# Reading an interface one mutant at a time: a minibinder against a KTSC domain

The target is a KTSC domain-containing protein from Acidobacteriota. The binder is an 87-residue minibinder, changed a few residues at a time, with each mutant compared against the best design so far, called the parent. The structures and binding effects described here are all computed, not measured, and whether any of these designs binds in reality is unknown.

Target sequence: MPSTVIAAMHYDAASHVLTIVYRGKRGVYHYFEVPPEEYAAFRAATSKGTYLNEIFKPKGYLFERQKASASG

Starting design: QRRVERIRARFSPRTLRRQQLIADLMALVAEYARRNPGAKGELLPLPAPGGGPPVLLGDDYEPPNADFEALDLDAAVRRMRELLAAQ

The two are predicted to dock like this:
């Protein structure tokens, strides 16, 4: 069963962008300048939600919330 | 906000569009799984370019980059929107 907080994620190694699809109404976030080592640790974490809250978010990566696509 | 705009300016429009489509697709698949709990974990057949064999995409994990490379992302997003609209 996936985490109760994170529905999916995708890391683009060329751009160093980590995309997180959150469950619920929070939406989709792009985190910038995320090193490959951070993604590897995040991906390997036993609890993605705990890693997110206790390790990832405190590092303070710049991010942007993705707006809903206009063609829906 | 302004620092994010400077970072985004370093990406081509094609890269930004692809990033958006991948994110939209992941969000739509997650919403489909939420609405259809009996189908959770089911592989979804989504369009490939040129009408080739469908690519099977799942909902519970980090899909491999090869799946996104094999998809017609615009068509896949449209397909998922149609599936959700039918519900």
């Amino acid at each position: 069963m996936p985490s109760t907080v994170i529905a999916a994620m995708h890391y683009d190694a060329a751009s160093h962008v980590l995309t997180i699809v959150y469950r619920g109404k929070r939406g989709v976030y792009h985190y910038f300048e995320v090193p490959p080592e951070e993604y590897a640790a995040f991906r390997a974490a036993t609890s993605k939600g705990t890693y997110l809250n206790e390790i990832f978010k405190p590092k303070g990566y710049l991010f942007e919330r993705q707006k809903a696509s206009a063609s829906g | 906000q302004r620092r994010v705009e400077r970072i985004r300016a370093r990406f081509s429009p094609r890269t930004l569009r692809r990033q958006q489509l991948i994110a939209d697709l992941m969000a739509l698949v997650a919403e489909y799984a939420r609405r259809n709990p009996g189908a959770k974990g089911e592989l979804l057949p989504l369009p490939a370019p040129g009408g080739g064999p469908p690519v099977l995409l799942g909902d519970d994990y980090e899909p491999p980059n090869a799946d996104f490379e094999a998809l017609d992302l615009d068509a896949a997003v449209r397909r998922m929107r149609e599936l959700l609209a039918a519900q």

In the starting model, four stretches of the binder meet the target. Helix 1 lies over a greasy patch with a charged rim: Val4, Ile7 and Arg8 touch the target's Phe32 and Glu64, Arg3 reaches Leu62, and Arg10 forms a salt bridge with Glu33. Just after it, Phe11 rests on the target's Ser15, Val17 and Phe32.

Helix 2 crosses the target's strands. Its Met26 covers Ala8, Met9, His10, Thr19 and Val21, Ile22 touches His10, and Gln20 and Asp24 both hydrogen-bond to Gln66. The loop before helix 3 places Glu62 beside the target's Tyr39 and Arg43. On helix 3, Asn65 and Phe68 both meet His10, and on helix 4, Arg81 hydrogen-bonds to Ser69.

## 1. Positions 8, 10 and 20

The first mutant carries arginine 8 to proline, arginine 10 to lysine and glutamine 20 to asparagine. Predicted binding is far weaker, so the starting design remains the parent.

In the parent, Arg8 pairs with the target's Glu64, Arg10 pairs with Glu33, and Gln20 contacts Gln66, partly through its own backbone. The mutant has no reliable modelled placement on the target, so its contacts cannot be compared. Proline is a likely contributor, since it fits poorly inside a helix and carries no charge for Glu64, but the three mutations are not separated.

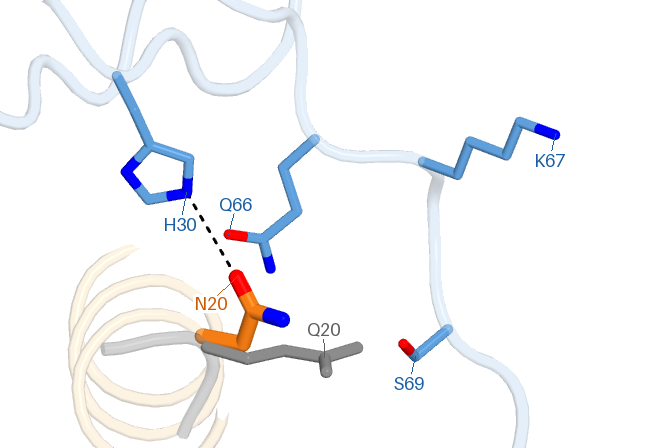
Glutamine 20 to asparagine, with the old side chain in gray, the new one in orange and the target's His30, Gln66, Lys67 and Ser69 in blue. Throughout, dashed lines are the polar contacts of just the one model drawn; some don't hold up in repeat predictions, and the text doesn't count them.

## 2. Positions 63, 64 and 65

Three neighbours in the loop and at the start of helix 3 change: proline 63 to tyrosine, proline 64 to aspartate and asparagine 65 to aspartate. Predicted binding is improved, and this mutant becomes the parent.

Pro63 makes only slight contact with the target's Met9, and Pro64 makes none that lasts. Tyr63 lies against Ala8 and His10 and shares a backbone-to-backbone hydrogen bond with Met9. Asp65 keeps the hydrogen bond to His10, although it sits near the like-charged Asp12. Nearby, the binder's Glu62 gains a salt bridge with Lys48. The new tyrosine contacts probably help, being both aromatic and extensive, though the aspartates arrived with them.

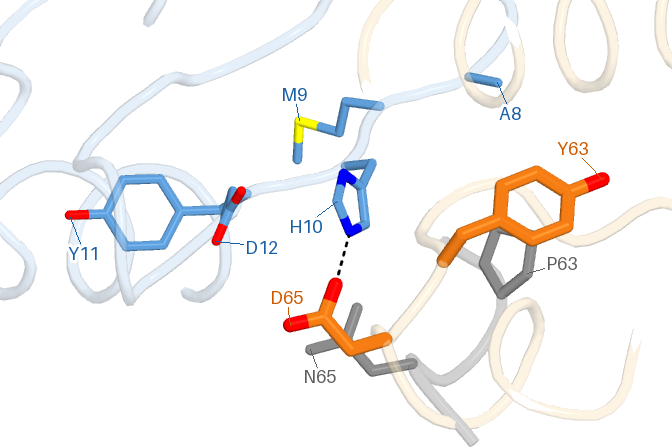
Proline 63 to tyrosine and asparagine 65 to aspartate, beside the target's Ala8, Met9, His10, Tyr11 and Asp12.

## 3. Positions 20 and 62

Here glutamine 20 becomes arginine and glutamate 62 becomes valine. The pair is predicted to be advantageous, and the mutant is the new parent.

Glu62 forms salt bridges with the target's Arg43 and Lys48 and also touches Met9. Val62 gives up the charge pairing but rests against all three residues. Arg20 still touches Gln66 and adds a side-chain hydrogen bond to the backbone of Lys67. Elsewhere, Ala27 now meets Val21, and Asp64 pairs with Arg43. One reading is that Asp64 partly replaces the lost charge while valine suits the nonpolar parts of this site, but the two mutations cannot be credited separately.

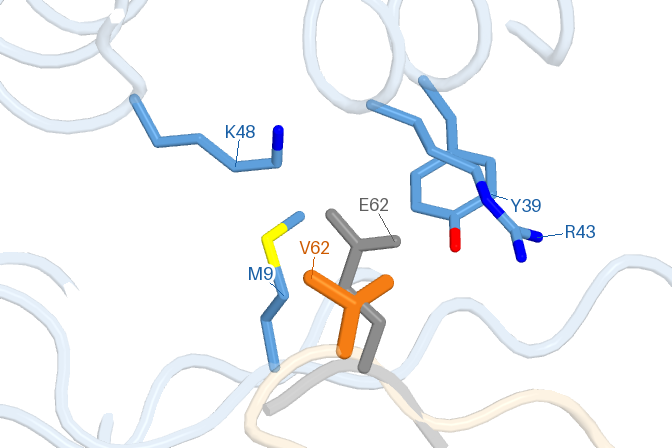
Glutamate 62 to valine, near the target's Met9, Tyr39, Arg43 and Lys48.

## 4. Positions 24 and 68

This mutant combines aspartate 24 to isoleucine with phenylalanine 68 to threonine. It is predicted to bind more weakly, and the parent stays.

Asp24 hydrogen-bonds to the target's Gln66. Ile24 cannot, and finds only light contact with Gln66, Ala70 and Ser71. On helix 3, Phe68 covers His10, while the smaller Thr68 scarcely reaches it. Contacts from Ile7, Arg20 and Ala27 also disappear. Both sites lose something, which fits the result without saying which loss matters more.

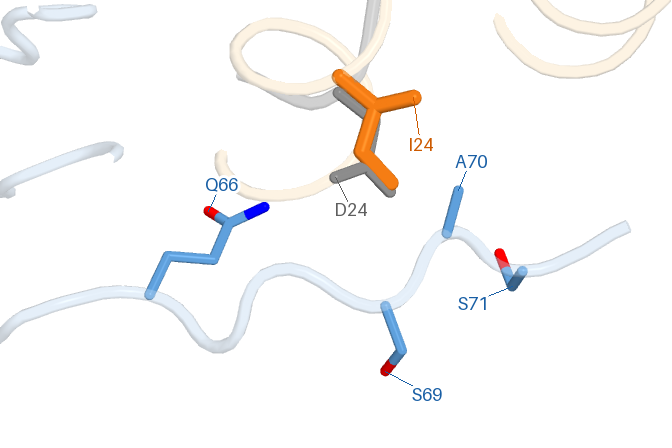
Aspartate 24 to isoleucine, with the target's Gln66, Ser69, Ala70 and Ser71.

## 5. Positions 4, 22 and 63

The mutations are valine 4 to threonine, isoleucine 22 to valine and tyrosine 63 to aspartate. Together they are predicted to be severely damaging, and the parent is kept.

Thr4 still touches the target's Phe32 but loses Glu64, and Val22 still meets His10. The larger change is at position 63, where aspartate gives up the contact with Ala8 and the backbone bond to Met9. The whole binder also shifts on the target. Losing the tyrosine is a plausible main cause, since a small charged residue cannot replace its broad aromatic surface, but the other two mutations may contribute.

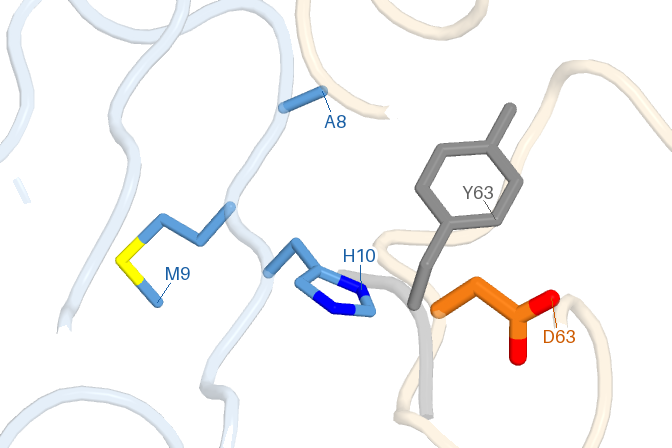
Tyrosine 63 to aspartate, alongside the target's Ala8, Met9 and His10.

## 6. Positions 3, 26 and 61

Arginine 3 becomes isoleucine, methionine 26 becomes valine and tyrosine 61 becomes methionine. Predicted binding is reduced, so the parent does not change.

Ile3 keeps the contact with the target's Leu62. Met26, however, spans five target residues, and the shorter Val26 retains only Ala8. Tyr61 touches Met1, Pro2, Ile6 and Lys48, whereas Met61 keeps just the backbone bond to Met9. The shrinking of position 26 offers a simple explanation based on size, but the change at 61 is mixed in with it.

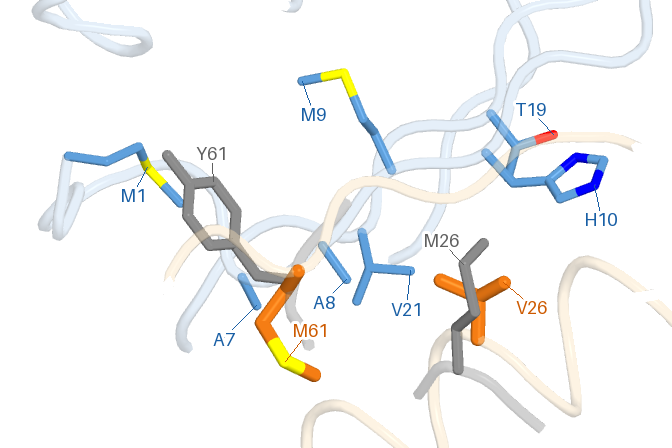
Methionine 26 to valine and tyrosine 61 to methionine, with target residues Met1, Ala7, Ala8, Met9, His10, Thr19 and Val21.

## 7. Positions 11, 19 and 20

Phenylalanine 11 to arginine, glutamine 19 to leucine and arginine 20 to glutamine make up this mutant. It is predicted to bind more weakly than the parent, which carries on.

Phe11 sits on the target's Ser15, Val17 and Phe32. Arg11 holds on to Ser15, with a new hydrogen bond to its backbone, but leaves the two nonpolar residues. Leu19 trades a hydrogen bond with Ser15 for contact with Asp12 and Val17. Gln20 stays on Gln66 but loses the bond to Lys67. Replacing a greasy aromatic with a charged side chain beside Val17 and Phe32 is a likely cost, though not an isolated one.

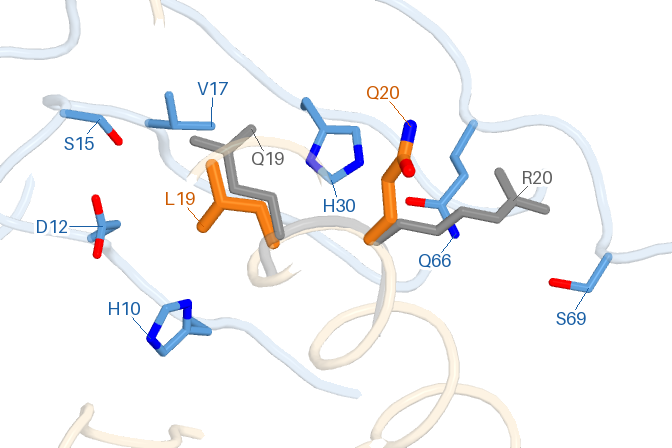
Glutamine 19 to leucine and arginine 20 to glutamine, near the target's His10, Asp12, Ser15, Val17, His30, Gln66 and Ser69.

## 8. Positions 19, 40 and 65

Next come glutamine 19 to isoleucine, lysine 40 to tyrosine and aspartate 65 to leucine. Predicted binding is weaker, and the parent holds its place.

Ile19 swaps the hydrogen bond with the target's Ser15 for contacts with Thr19, Val28 and His30. Leu65 still touches His10 but can no longer hydrogen-bond to it. Position 40 has little to do with the target before or after. The binder settles in a shifted pose, in which Ile7 gains some contacts while Arg3 and Val4 lose theirs. Leucine's lack of polarity may count against it beside His10, but the shift makes any single cause uncertain.

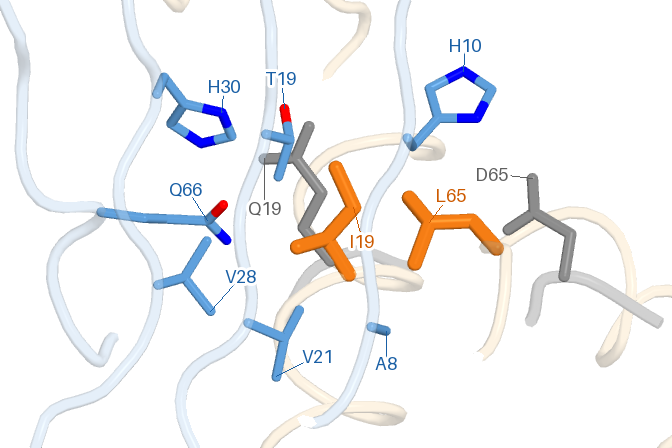
Glutamine 19 to isoleucine and aspartate 65 to leucine, with the old binder laid onto the new pose and the target's Ala8, His10, Thr19, Val21, Val28, His30 and Gln66 shown.

## 9. Positions 20, 23 and 68

The mutations are arginine 20 to tyrosine, alanine 23 to glycine and phenylalanine 68 to methionine. Predicted binding is stronger, and this mutant takes over as the parent.

Tyr20 drops the bond to the target's Lys67 but lies on both His30 and Gln66, and its backbone hydrogen-bonds to Gln66. Gly23 makes the same kind of light contact as alanine did, and Met68 still covers His10. Asp65 adds a hydrogen bond to the backbone of Ala13, while Gln19 and Asp64 each lose a polar contact. The wider reach of an aromatic at position 20 may explain the gain, although three mutations share it.

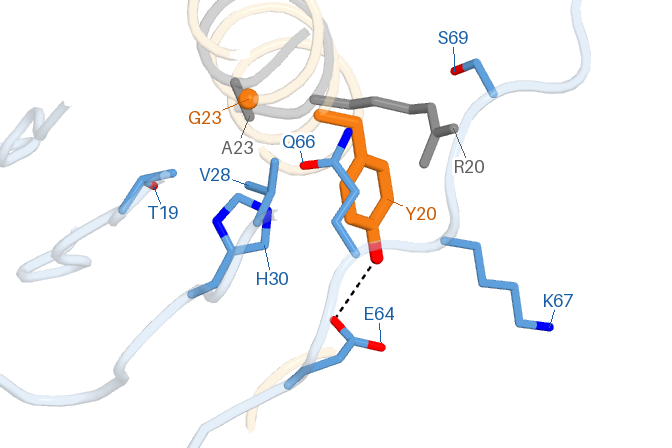
Arginine 20 to tyrosine and alanine 23 to glycine, around the target's Thr19, Val28, His30, Glu64, Gln66, Lys67 and Ser69.

## 10. Positions 20, 23 and 27

This mutant has tyrosine 20 to glutamine, glycine 23 to serine and alanine 27 to leucine. The set is predicted to be strongly damaging, and the parent is retained.

Gln20 leaves the target's His30 and keeps only a slight touch on Gln66. Ser23 gains a hydrogen bond to Gln66, and Leu27 moves its contact from Val21 to Val28. Ile7 loses Leu62, and Asp24 loses a hydrogen bond to Ser69. The lost tyrosine surface is one likely factor. The bulkier leucine may be another, but the contacts do not settle it.

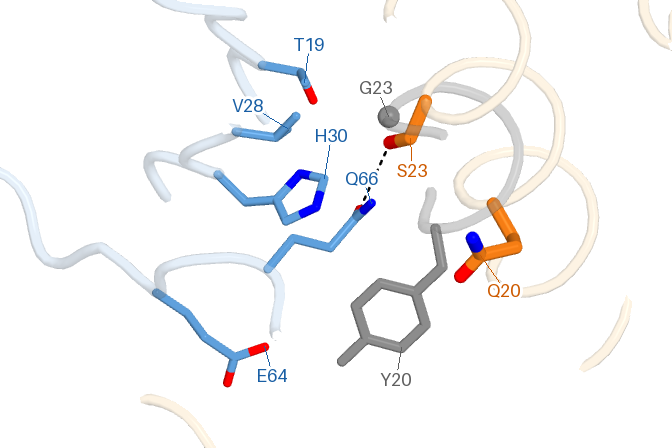
Tyrosine 20 to glutamine and glycine 23 to serine, near the target's Thr19, Val28, His30, Glu64 and Gln66.

## 11. Positions 22 and 68

Two mutations, isoleucine 22 to valine and methionine 68 to glycine, both face the target's His10. Predicted binding drops sharply, and the parent remains.

Val22 keeps its contact with His10. Gly68 has no side chain and loses its contact altogether. Asp24, Ala27 and Tyr61 each lose one contact as well. The empty space at position 68 is the clearest visible difference, so it is the likelier cause, with the trimmed residue at 22 still a possible contributor.

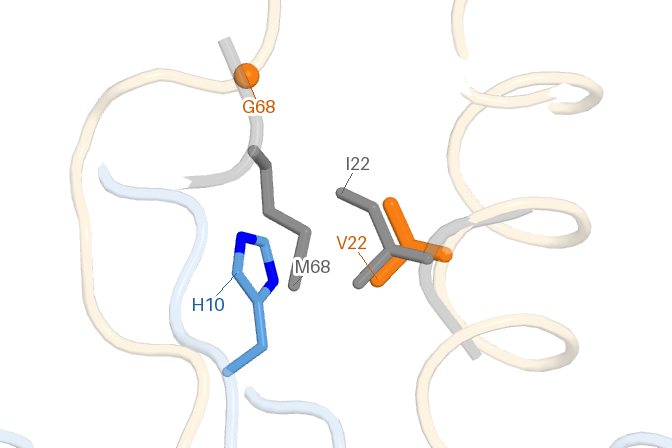
Isoleucine 22 to valine and methionine 68 to glycine, beside the target's His10.

## 12. Positions 3, 24 and 65

Arginine 3 to phenylalanine, aspartate 24 to threonine and aspartate 65 to proline are combined here. The mutant is predicted to bind more weakly, leaving the parent in place.

Phe3 loses the contact with the target's Leu62. Thr24 keeps the hydrogen bond to Gln66 but not the one to Ser69. Pro65 loses the bonds to His10 and to the backbone of Ala13, retaining only faint contact with His10 and Tyr11. Fewer polar contacts at 24 and 65 agree with the weaker prediction, but no mutation is tested alone.

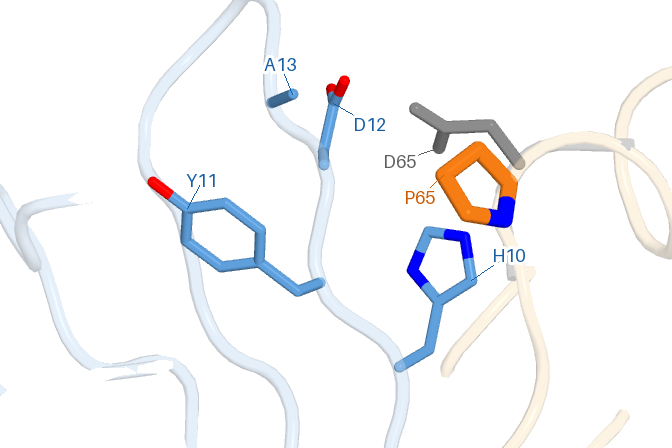
Aspartate 65 to proline, with the target's His10, Tyr11, Asp12 and Ala13.

## 13. Positions 3, 61 and 68

The changes are arginine 3 to tyrosine, tyrosine 61 to tryptophan and methionine 68 to threonine. Predicted binding is far weaker, and the parent stands.

The contacts look better than that outcome. Tyr3 still meets the target's Leu62. Trp61 touches more residues than Tyr61, adding Met1 and Met9, and gains a hydrogen bond to the backbone of Met1. Thr68 exchanges its predecessor's nonpolar contact with His10 for a hydrogen bond. Val4, Ala27 and Val62 each lose a contact. These modest losses do not fully explain so large a drop.

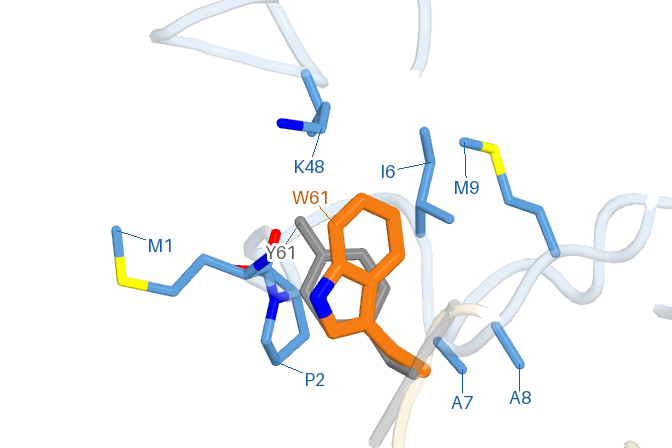
Tyrosine 61 to tryptophan, among the target's Met1, Pro2, Ile6, Ala7, Ala8, Met9 and Lys48.

## 14. Positions 27, 61 and 64

Alanine 27 becomes valine, tyrosine 61 becomes phenylalanine and aspartate 64 becomes asparagine. Predicted binding is reduced, and the parent is unchanged.

Val27 adds the target's Val28 to its contact with Val21. Phe61 covers nearly the same residues as tyrosine and keeps the backbone bond to Met9. Asn64 loses its slight contact with Arg43, and Val4 and Val62 each lose a neighbour. Removing the negative charge near Arg43 could cost a little, but the contacts leave the result largely unexplained.

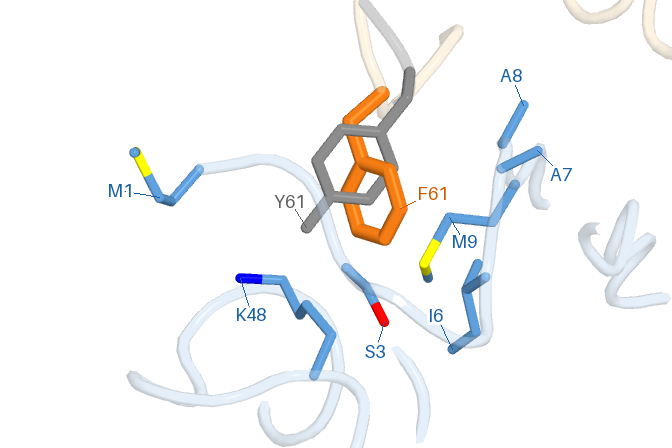
Tyrosine 61 to phenylalanine, with the target's Met1, Ser3, Ile6, Ala7, Ala8, Met9 and Lys48.

## 15. Positions 3, 27 and 61

This mutant carries arginine 3 to tryptophan, alanine 27 to histidine and tyrosine 61 to serine. Predicted binding is essentially unchanged, so the combination is tolerated but does not replace the parent.

Trp3 stays on the target's Leu62, and His27 touches Val28 as well as Val21. Ser61 loses every side-chain contact that Tyr61 made, keeping only the backbone bond to Met9. Either that tyrosine surface matters less than it appears, or the other two mutations offset its loss. The contacts cannot tell these apart.

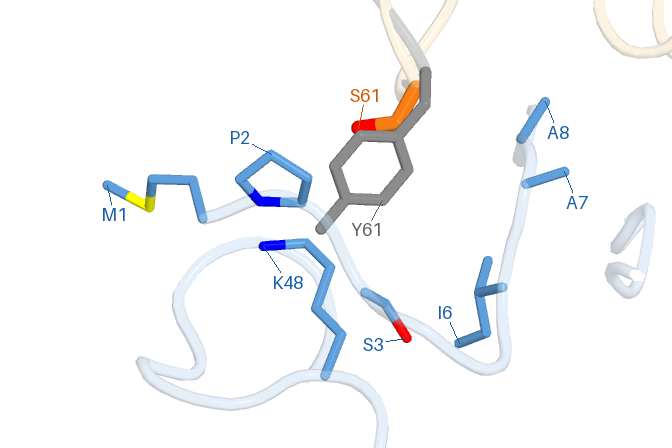
Tyrosine 61 to serine, near the target's Met1, Pro2, Ser3, Ile6, Ala7, Ala8 and Lys48.

## 16. Positions 4, 22 and 27

Valine 4 to lysine, isoleucine 22 to serine and alanine 27 to tyrosine come together. They are predicted to be damaging, and the parent is kept.

Lys4 leaves the target's Phe32 and Glu64 for Leu62 and a hydrogen bond to the backbone of Phe63. Ser22 loses His10 entirely. Tyr27 gains Val28 and Ala70 while holding Val21. The extra contacts at position 27 evidently do not make up for the rest, and the loss of nonpolar side chains at 4 and 22 is a reasonable suspect.

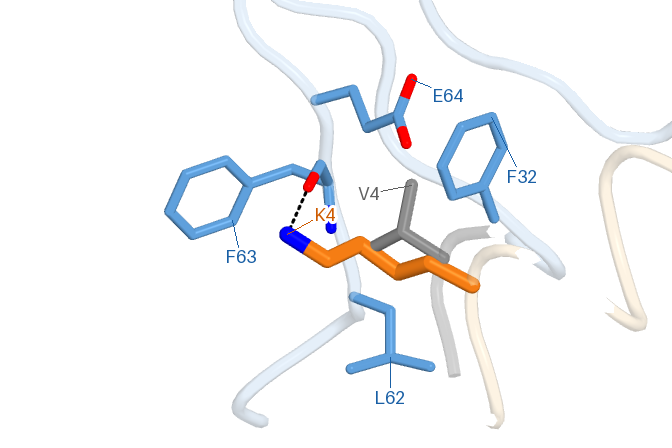
Valine 4 to lysine, beside the target's Phe32, Leu62, Phe63 and Glu64.

## 17. Positions 20, 23 and 30

Helix 2 takes three mutations: tyrosine 20 to threonine, glycine 23 to methionine and alanine 30 to phenylalanine. The mutant is predicted to bind more weakly, and the parent goes forward.

Thr20 has no lasting contact with the target. Met23 fills in around Val28, Tyr29, His30 and Gln66, and Phe30 reaches Ala7 and Val21. Meanwhile Asp24, Ala27 and Tyr61 each lose a contact. The added bulk does not compensate in the prediction, perhaps because the small threonine cannot do the work of Tyr20.

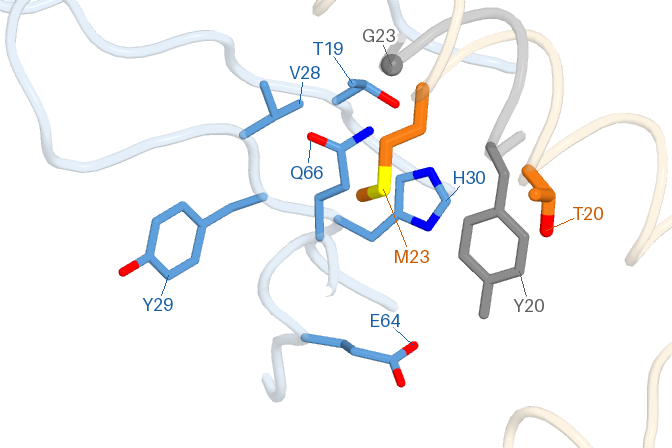
Tyrosine 20 to threonine and glycine 23 to methionine, around the target's Thr19, Val28, Tyr29, His30, Glu64 and Gln66.

## 18. Positions 26 and 61

Methionine 26 becomes glutamine and tyrosine 61 becomes glutamate. Predicted binding is far weaker, and the parent is not replaced.

Met26 sits at the centre of helix 2's contacts, over the target's Ala8, Met9, His10, Thr19 and Val21, while Tyr61 borders Pro2, Ile6, Ala7, Ala8 and Lys48. The mutant has no dependable modelled placement, so its new contacts cannot be read. Putting polar and charged groups against mostly nonpolar surroundings is a likely reason, shared between the two sites.

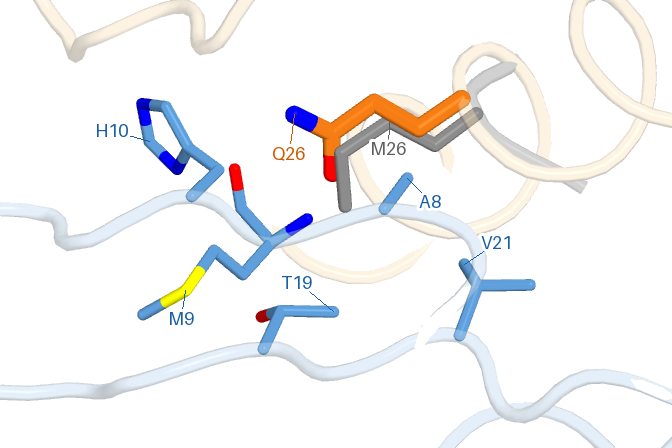
Methionine 26 to glutamine, with the variant laid onto the earlier design's pose and the target's Ala8, Met9, His10, Thr19 and Val21 shown.

## The best design and what this target wants

The best design overall is the mutant from trial 9, predicted to bind far more tightly than the starting design.

Final design: QRRVERIRARFSPRTLRRQYLIGDLMALVAEYARRNPGAKGELLPLPAPGGGPPVLLGDDYVYDDADMEALDLDAAVRRMRELLAAQ

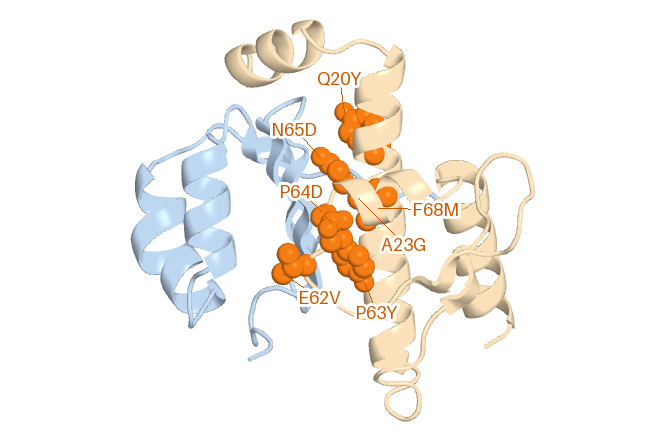
The whole final complex, with the target in pale blue, the binder in pale orange and the side chains that differ from the start as orange spheres.

The predictions favor a long, nonpolar side chain at position 26, where methionine spans the target's central strands; valine and glutamine both appear in weaker mutants. Around His10, they favor isoleucine at 22 and a sizeable nonpolar residue at 68. Methionine and phenylalanine both serve at 68, while threonine and glycine appear only in weaker combinations.

At position 20 the best result comes with tyrosine, which covers His30 and Gln66. Position 63 also favors tyrosine, against Ala8 and His10, and valine at 62 suits the space between Met9, Arg43 and Lys48. Nonpolar residues at 4 and 11 fit the patch around Phe32.

Polar groups have their places too. Aspartate is favored at 24, facing Gln66 and Ser69, and at 65, facing His10 and the backbone of Ala13, even with Asp12 close by. Arg8 and Arg10 match the target's Glu64 and Glu33, though their only test came in a combined mutant.

Some positions stay open. Position 61 looks well buried, yet serine there is tolerated alongside two other mutations, and larger residues at 27 add contacts without improving the prediction. What to avoid is clearer: proline within helix 1, charged or very small residues where the target offers a greasy surface, and the assumption that more contacts mean stronger binding. Most of these mutations were tested in groups, so each preference is best treated as a lead to test singly.